A tyrosine on one of the target's helices sat where the binder's CDR2 loop crossed it, offering a ring to lean on and a hydroxyl to hydrogen-bond with. That target was a YlbF family regulator from a Clostridiales bacterium, and the binder was a nanobody. Every structure and outcome you'll meet here was computed, not measured.

Here is the target: MPEEKTTETAILQMAGSLGRLIREDERYAKLTAAQNAYREDEELNRLIAEYNAQQTALSAAYAEKDRDNDAIRSIDARINTLYMEITENENYKNYVEAKELFDALISEVNDEIMFNITGEYPHHCGGECSGCSGCG

And here is the starting nanobody: QVKLQESGGGLVQPGESLTLSCAVSVRLSSLSSVGWYRQAPGKQREMVASIELQILTRYLDSVKGRFTVSRDNTKNTVKLQMNSLKPEDTAIYYCNARRSRGGSSYDYWGQGTQVTVSS

This is the structural model for those sequences.
């Protein structure tokens, strides 16, 4: 059995252990609960479905040779109203909050991995060029 | 940590179409938003189109109905379909990704791709 060929296996075993710890973290439980509430909110899902349909309708209205500017303004106004209703929905807001907290955990885990590879913690500021480079 | 690479820019005539593509080095579902900004000479960088939480698209007023942002979660790419291009759309277009960490958010940017609409 070629045990020394298992460096990849050891890395994957450690990654699996990390995943199990994250699964037990309360931030994951909160995210899972928020996802379930979001998925089961029929009114929220109806609003999102209409939002997407209205975006398609807006594109189609602009593609017509003889544009109907009143229809375009009406569709745009409806999109803005739907956006406000979706983003003010409590299940949507709870999902946003839970996802932010969970993503922060994942980001910290990734930073720790990179520190142990490179010796430096990554910076989390937007840069001018491609890729991540920190700025205050 | 997040690398973004744009492609698809170029020189076109007014009324023509162009598709920009952005390759993203992480799963799109790990980002709070992805999208496109542009910067014309002498102007500030402005949001053109974004996809918030993989759910809601938003657009700059002057491009509504002409531009469509989309994503492919399997290929980790974000696209901007630009139709009915006008000279005022001439700019460097930047792919953007935003990631949250606690109460803070961090922006990541690509190098940009030039779009020029001749007048």
């Amino acid at each position: 059995m070629p045990e020394e060929k298992t460096t990849e296996t050891a890395i994957l075993q450690m990654a699996g252990s990390l995943g199990r710890l994250i699964r037990e973290d309360e931030r994951y439980a909160k995210l899972t609960a928020a996802q379930n509430a979001y998925r089961e909110d029929e009114e929220l899902n109806r609003l999102i479905a209409e939002y997407n349909a209205q975006q398609t309708a807006l594109s189609a209205a602009y593609a017509e040779k003889d544009r109907d500017n009143d229809a375009i303004r009406s569709i745009d106004a409806r999109i803005n109203t739907l956006y406000m209703e979706i983003t003010e929905n409590e299940n949507y807001k709870n999902y946003v909050e839970a996802k932010e907290l969970f993503d922060a955990l994942i980001s910290e885990v990734n930073d720790e991995i990179m520190f142990n590879i490179t010796g430096e913690y990554p910076h989390h500021c937007g840069g001018e060029c491609s890729g991540c480079s920190g700025c205050g | 940590q997040v690398k973004l690479q744009e492609s698809g820019g170029g020189l076109v005539q007014p009324g023509e179409s162009l598709t920009l593509s952005c390759a993203v080095s992480v799963r799109l579902s790990s980002l709070s938003s992805v999208g496109w900004y542009r910067q014309a000479p002498g102007k500030q960088r402005e949001m053109v189109a974004s996809i918030e939480l993989q759910i809601l698209t938003r657009y700059l007023d002057s491009v509504k109905g002409r531009f469509t942002v989309s994503r492919d979660n399997t290929k980790n790419t974000v696209k901007l379909q630009m139709n009915s291009l006008k000279p005022e759309d001439t700019a460097i277009y930047y792919c953007n990704a935003r990631r949250s960490r606690g109460g803070s958010s961090y922006d990541y940017w690509g190098q940009g791709t030039q779009v020029t609409v001749s007048s």

I'll number each chain sequentially, without an antibody scheme. Our tyrosine was the target's Tyr83. Beside it, CDR2 covered a patch of aromatic and aliphatic side chains, while CDR1 met the target's Lys99 and CDR3 reached from that helix to a loop carrying His124. Each design was built on, and compared with, the best so far, which I'll call the reference.

Consider S29D + S100A. Relative to the starting nanobody, predicted affinity rose. In CDR1, Asp29 kept the backbone hydrogen bond to the target's Lys99, and in CDR3, Ala100 rested against the target's Glu100 as serine had. The binder's Arg101 traded contact with target Ala104 for His124. An acid near a lysine may have helped, as may shedding a hydroxyl in a close fit, but we can't divide the credit. This became the reference.

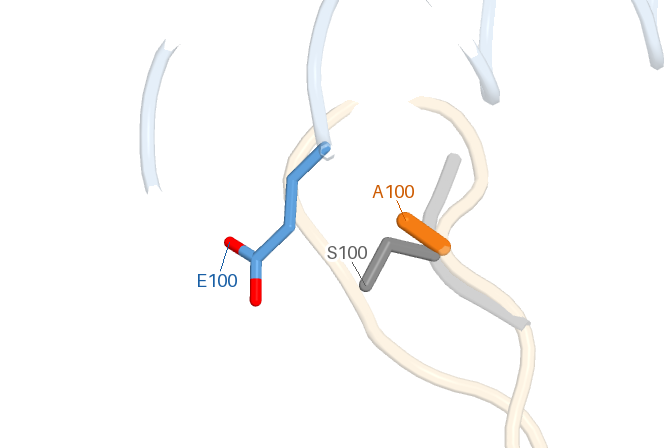
S100A beside the target's Glu100, with the old side chain in gray, the new one in orange and the target in blue. These views use one predicted model apiece and draw its polar contacts as dashes; the discussion ignores those that don't recur across predictions.

Let's talk about S30R + R99L. It helped binding in the prediction. Ser30 in CDR1 had only grazed the target, whereas arginine lay against target Ile106 and hydrogen-bonded to Ser107. The backbone of the binder's Ala100 also bonded to that serine. CDR3 position 99 stayed peripheral as either arginine or leucine, so the contacts point toward the long reach of Arg30, though neither change was tested alone. Both were carried forward.

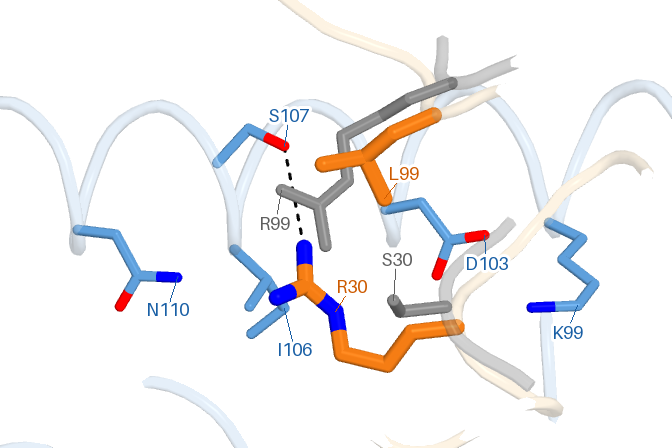
S30R + R99L with the target's Lys99, Asp103, Ile106, Ser107 and Asn110.

With Y59F present, the binder's modelled hold stayed about the same. Either ring at this CDR2 position leaned on the target's Gln55, suggesting that the hydroxyl contributed little. The reference kept its tyrosine.

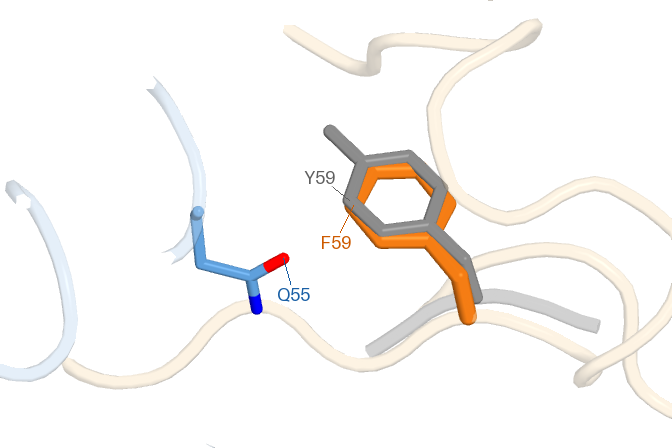
Y59F beside the target's Gln55.

What I55Q + G102E produced was far weaker predicted binding. Ile55 in CDR2 had nestled among the target's Tyr38, Ile48, Tyr92 and Tyr95. Glutamine hydrogen-bonded to target Tyr38 and, through the backbone, Asn52, but left Tyr92 and Tyr95, and the binder shifted. CDR3 position 102 made only glancing contact before and after. A polar amide may suit that hydrophobic patch poorly, although the added glutamate, near the target's Glu100, could share the blame.

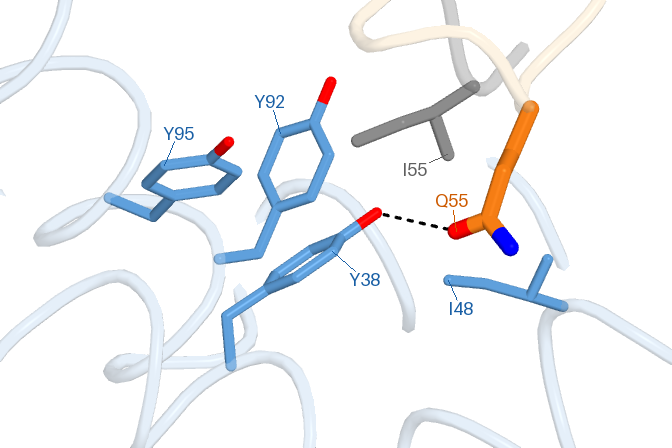
I55Q among the target's Tyr38, Ile48, Tyr92 and Tyr95.

Consider L56Y. Relative to the reference, computed affinity fell sharply. This CDR2 leucine had fitted against the target's Tyr51, Tyr83 and Ile86. With tyrosine, the binder could not be placed reliably, so I have no new contacts to describe. The larger, more rigid side chain probably did not fit the space.

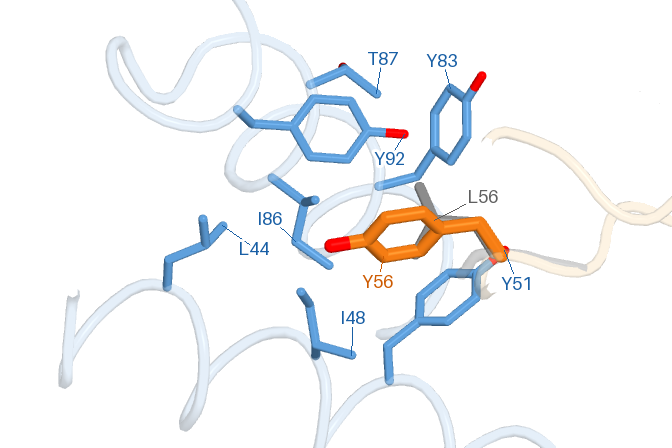
L56Y laid onto the earlier design's pose, with target residues including Tyr51, Tyr83, Ile86 and Tyr92.

Let's talk about D29S + A100L. It badly hurt predicted binding. The binder's Ser29 retained the backbone bond to target Lys99. In CDR3, Leu100 still met the target's Glu100 but lost alanine's contact with Ala104 and backbone bond to Ser107. The binder's Arg30 and Ile55 lost packing too. I'd infer that leucine held the loop away from the helix, though removing the aspartate may also have mattered.

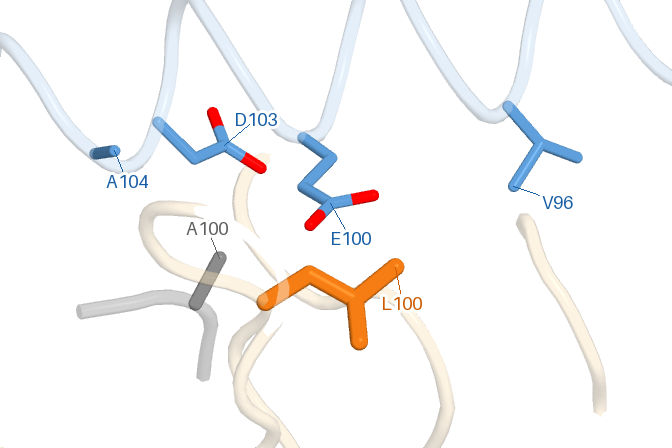
A100L with the target's Val96, Glu100, Asp103 and Ala104.

With D107R in place, the predicted grip was essentially unchanged. This CDR3 residue brushed the target's cysteine-rich tail, near Cys129 and Ser130 as aspartate and near Cys132 as arginine. Such faint contact may explain why even a charge reversal mattered little. The change was not kept.

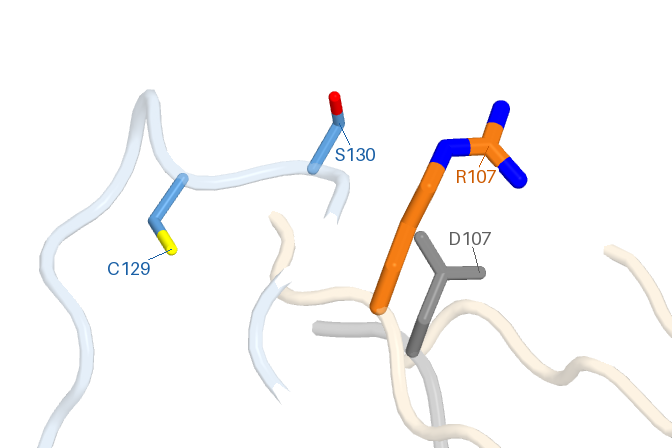
D107R near the target's Cys129 and Ser130.

What Y106F produced was much the same computed binding. Tyr106 in CDR3 had rested on the target's His124, while phenylalanine found no consistent partner. That loop contact therefore seemed dispensable, and the reference stood.

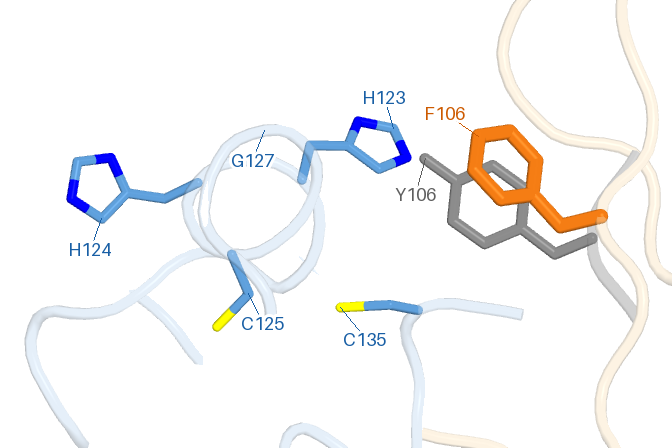
Y106F with target residues including His123, His124 and Cys125.

Consider I55V. Predicted affinity dropped far below that of the reference. Valine is only one carbon smaller, yet it merely skimmed the target's Tyr38, Ile48 and Asn52, and lost isoleucine's packing against Tyr92 and Tyr95. Being hydrophobic was apparently not enough at this CDR2 position: the side chain also had to reach across the patch.

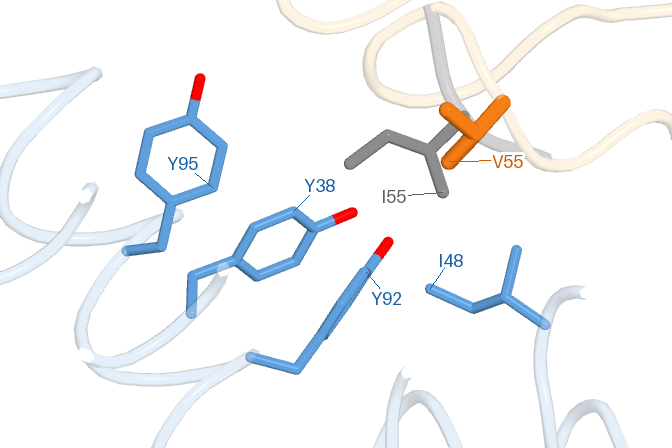
I55V among the target's Tyr38, Ile48, Tyr92 and Tyr95.

Let's talk about R30S + L56I. It hurt modelled binding greatly. Serine in CDR1 gave up arginine's contacts with the target's Ile106 and Ser107, and the binder's Ala100 lost its backbone bond to that same Ser107. In CDR2, Ile56 still touched target Tyr51, Tyr83 and Ile86. The visible losses thus lay mostly around the missing arginine, but isoleucine's different branching could also have cost something.

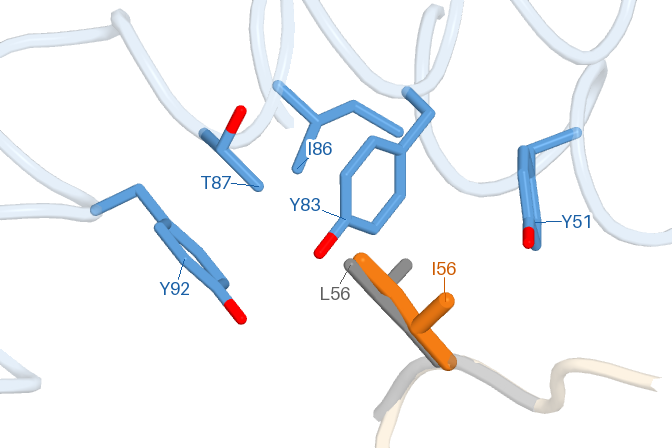
L56I with the target's Tyr51, Tyr83, Ile86, Thr87 and Tyr92.

Once L53P + I55Y was present, the binder's expected hold loosened. In CDR2, Leu53 had lain against the target's Val96 and Lys99; proline kept the first, lost the second and made a backbone hydrogen bond to target Tyr92. The binder's Tyr55 had no lasting contact, and its neighbor Gln54 met target Tyr38 and Tyr95 instead. The loop seems to have rearranged without fully replacing the lost packing.

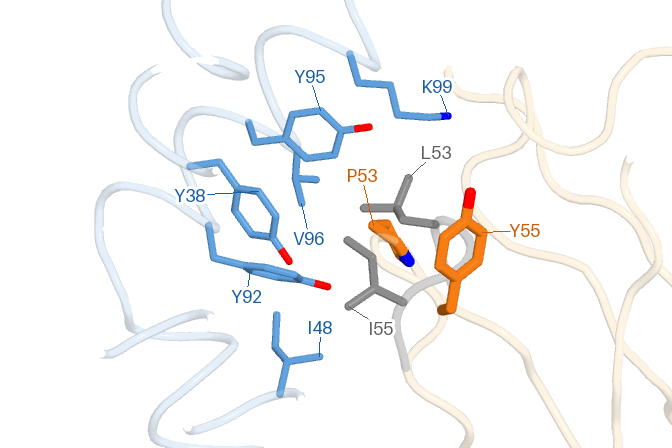
L53P + I55Y with the target's Tyr38, Ile48, Tyr92, Tyr95, Val96 and Lys99.

What L56K + R58Y produced was far weaker binding in the prediction. Both original CDR2 residues had pressed on the target's Tyr83. Now lysine hardly reached it, the new tyrosine had no stable partner, and the nanobody sat in a different pose. Burying a charge where leucine had been would be costly, a plausible explanation that this pair could not isolate.

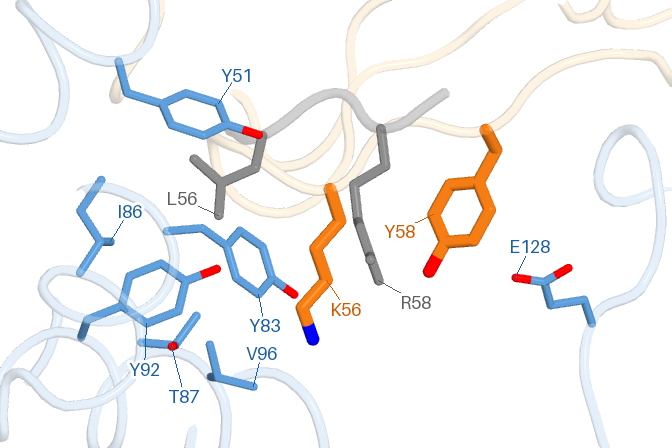
L56K + R58Y with target residues including Tyr51, Tyr83, Ile86, Tyr92 and Val96.

Consider A100T. Against the reference, computed affinity was much lower. Like leucine before it, threonine stayed on the target's Glu100 but lost Ala104 and the backbone bond to Ser107, while the binder's Arg30 came off target Ile106. This time the change stood alone, strengthening the inference that CDR3 had room here only for something very small.

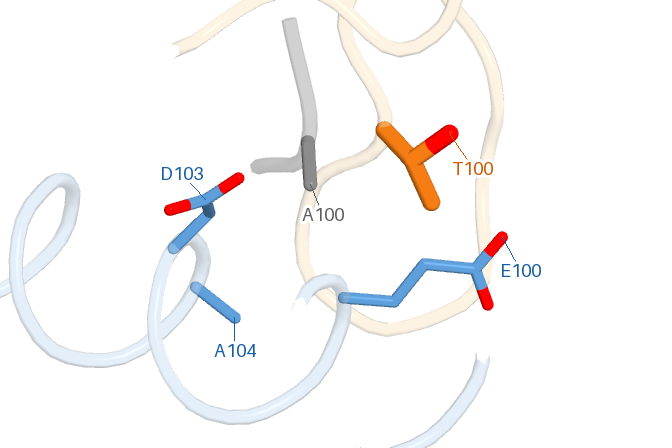
A100T with the target's Glu100, Asp103 and Ala104.

Let's talk about L53F. It helped predicted binding. Phenylalanine in CDR2 preserved leucine's contacts with the target's Val96 and Lys99 and extended to Glu100. The broad ring probably covered more of the helix, including the hydrocarbon stems of those charged residues. The binder's Glu52 stopped packing against target Tyr83 but kept its hydrogen bond there. This design became the reference.

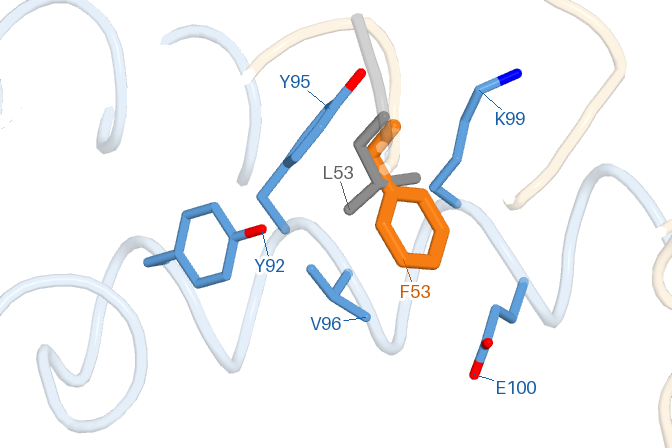
L53F with the target's Tyr92, Tyr95, Val96, Lys99 and Glu100.

With E52S present, the modelled hold loosened. Glutamate in CDR2 had hydrogen-bonded to the target's Tyr83, whereas serine made no persistent contact. It was presumably too short to reach the tyrosine's hydroxyl, and Glu52 stayed in the reference.

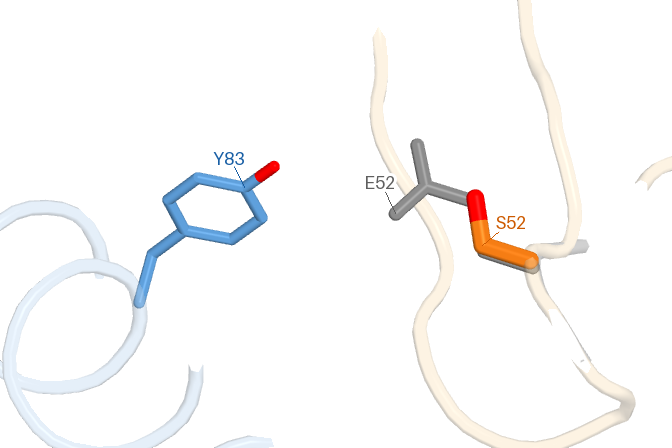
E52S beside the target's Tyr83.

What S32N + Y106V produced was practically unaltered predicted binding. CDR1 position 32 remained at the fringe, near the target's Glu100. In CDR3, valine gave up tyrosine's contacts with target His124 and Cys125, again suggesting that they added little. Neither change was carried forward.

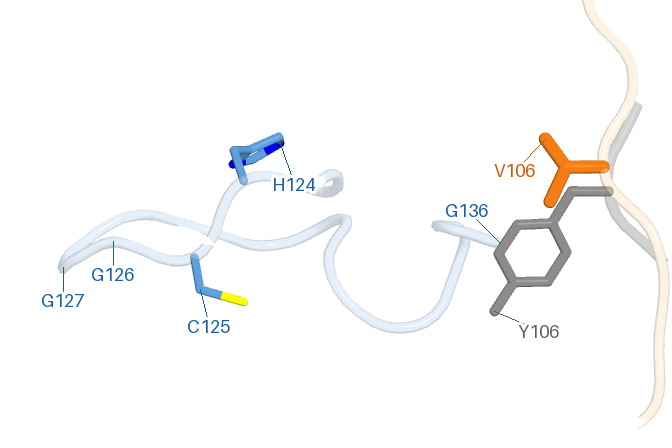
Y106V with the target's His124, Cys125, Gly126, Gly127 and Gly136.

Consider S32N on its own. Computed affinity stayed about level with the reference. Asparagine, like serine, only brushed the target's Glu100, so the preceding pair was unlikely to have hidden a gain cancelled by a loss. The reference was retained.

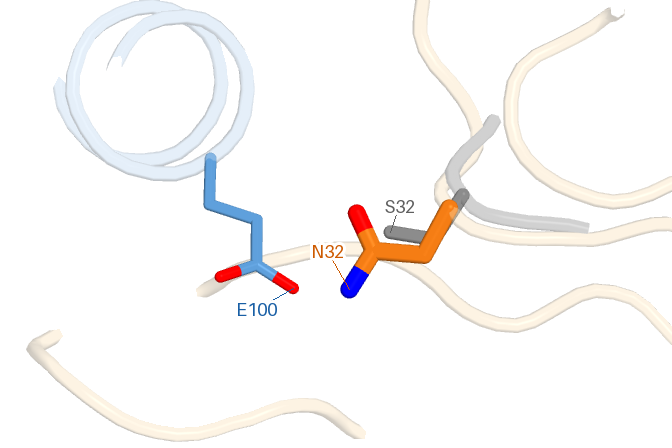
S32N beside the target's Glu100.

Let's talk about R30S + L56P. It severely hurt predicted binding, and no trustworthy placement emerged. In the reference, the binder's Arg30 formed a salt bridge with target Asp103 besides meeting Ile106 and Ser107, and its Leu56 sat among target Tyr51, Tyr83, Ile86 and Tyr92. The pair removed both side chains, and proline may also have distorted CDR2, but we can't apportion the damage.

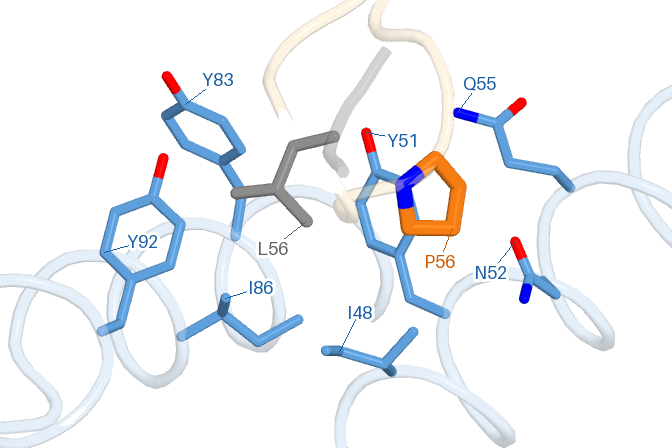
L56P with target residues including Tyr51, Tyr83, Ile86 and Tyr92.

The best design overall, then, carried S29D + S30R + L53F + R99L + S100A. It was predicted to bind far better than the start, with a confidently modelled interface.

Here is its sequence: QVKLQESGGGLVQPGESLTLSCAVSVRLDRLSSVGWYRQAPGKQREMVASIEFQILTRYLDSVKGRFTVSRDNTKNTVKLQMNSLKPEDTAIYYCNARLARGGSSYDYWGQGTQVTVSS

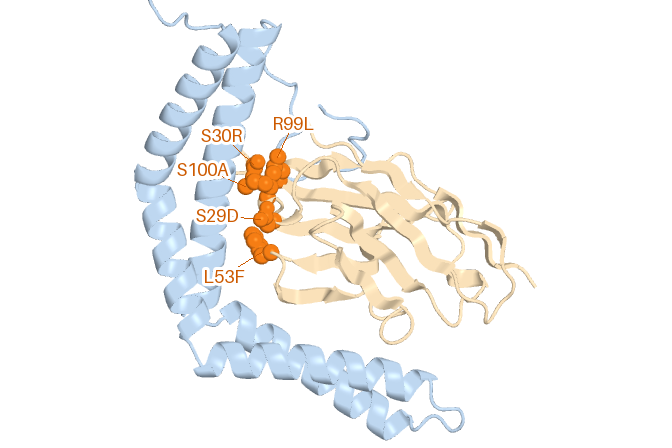
The whole final complex, with the target in pale blue, the binder in pale orange and the side chains that differ from the start as orange spheres.

So what did this target want? The predictions favored a closely fitted hydrophobic CDR2: Phe53 over the target's Val96, Lys99 and Glu100, Ile55 among its Tyr38, Tyr92 and Tyr95, and Leu56 against its Tyr51, Tyr83, Ile86 and Tyr92. Around that core, they favored the binder's Glu52 reaching target Tyr83 and a tiny Ala100 letting CDR3 approach the helix. The long, positive Arg30 also appeared to suit target Asp103 and Ser107, although, like the binder's Asp29 and Leu99, it was only ever tested alongside another change.

Binder positions 32, 59, 106 and 107 tolerated the changes tried, without gain. What the predictions argued against was shortening the binder's Glu52 or Ile55, adding bulk at its positions 56 or 100, and, on the evidence of paired changes, removing its Arg30 or putting polar residues, charges or proline into the hydrophobic core of CDR2.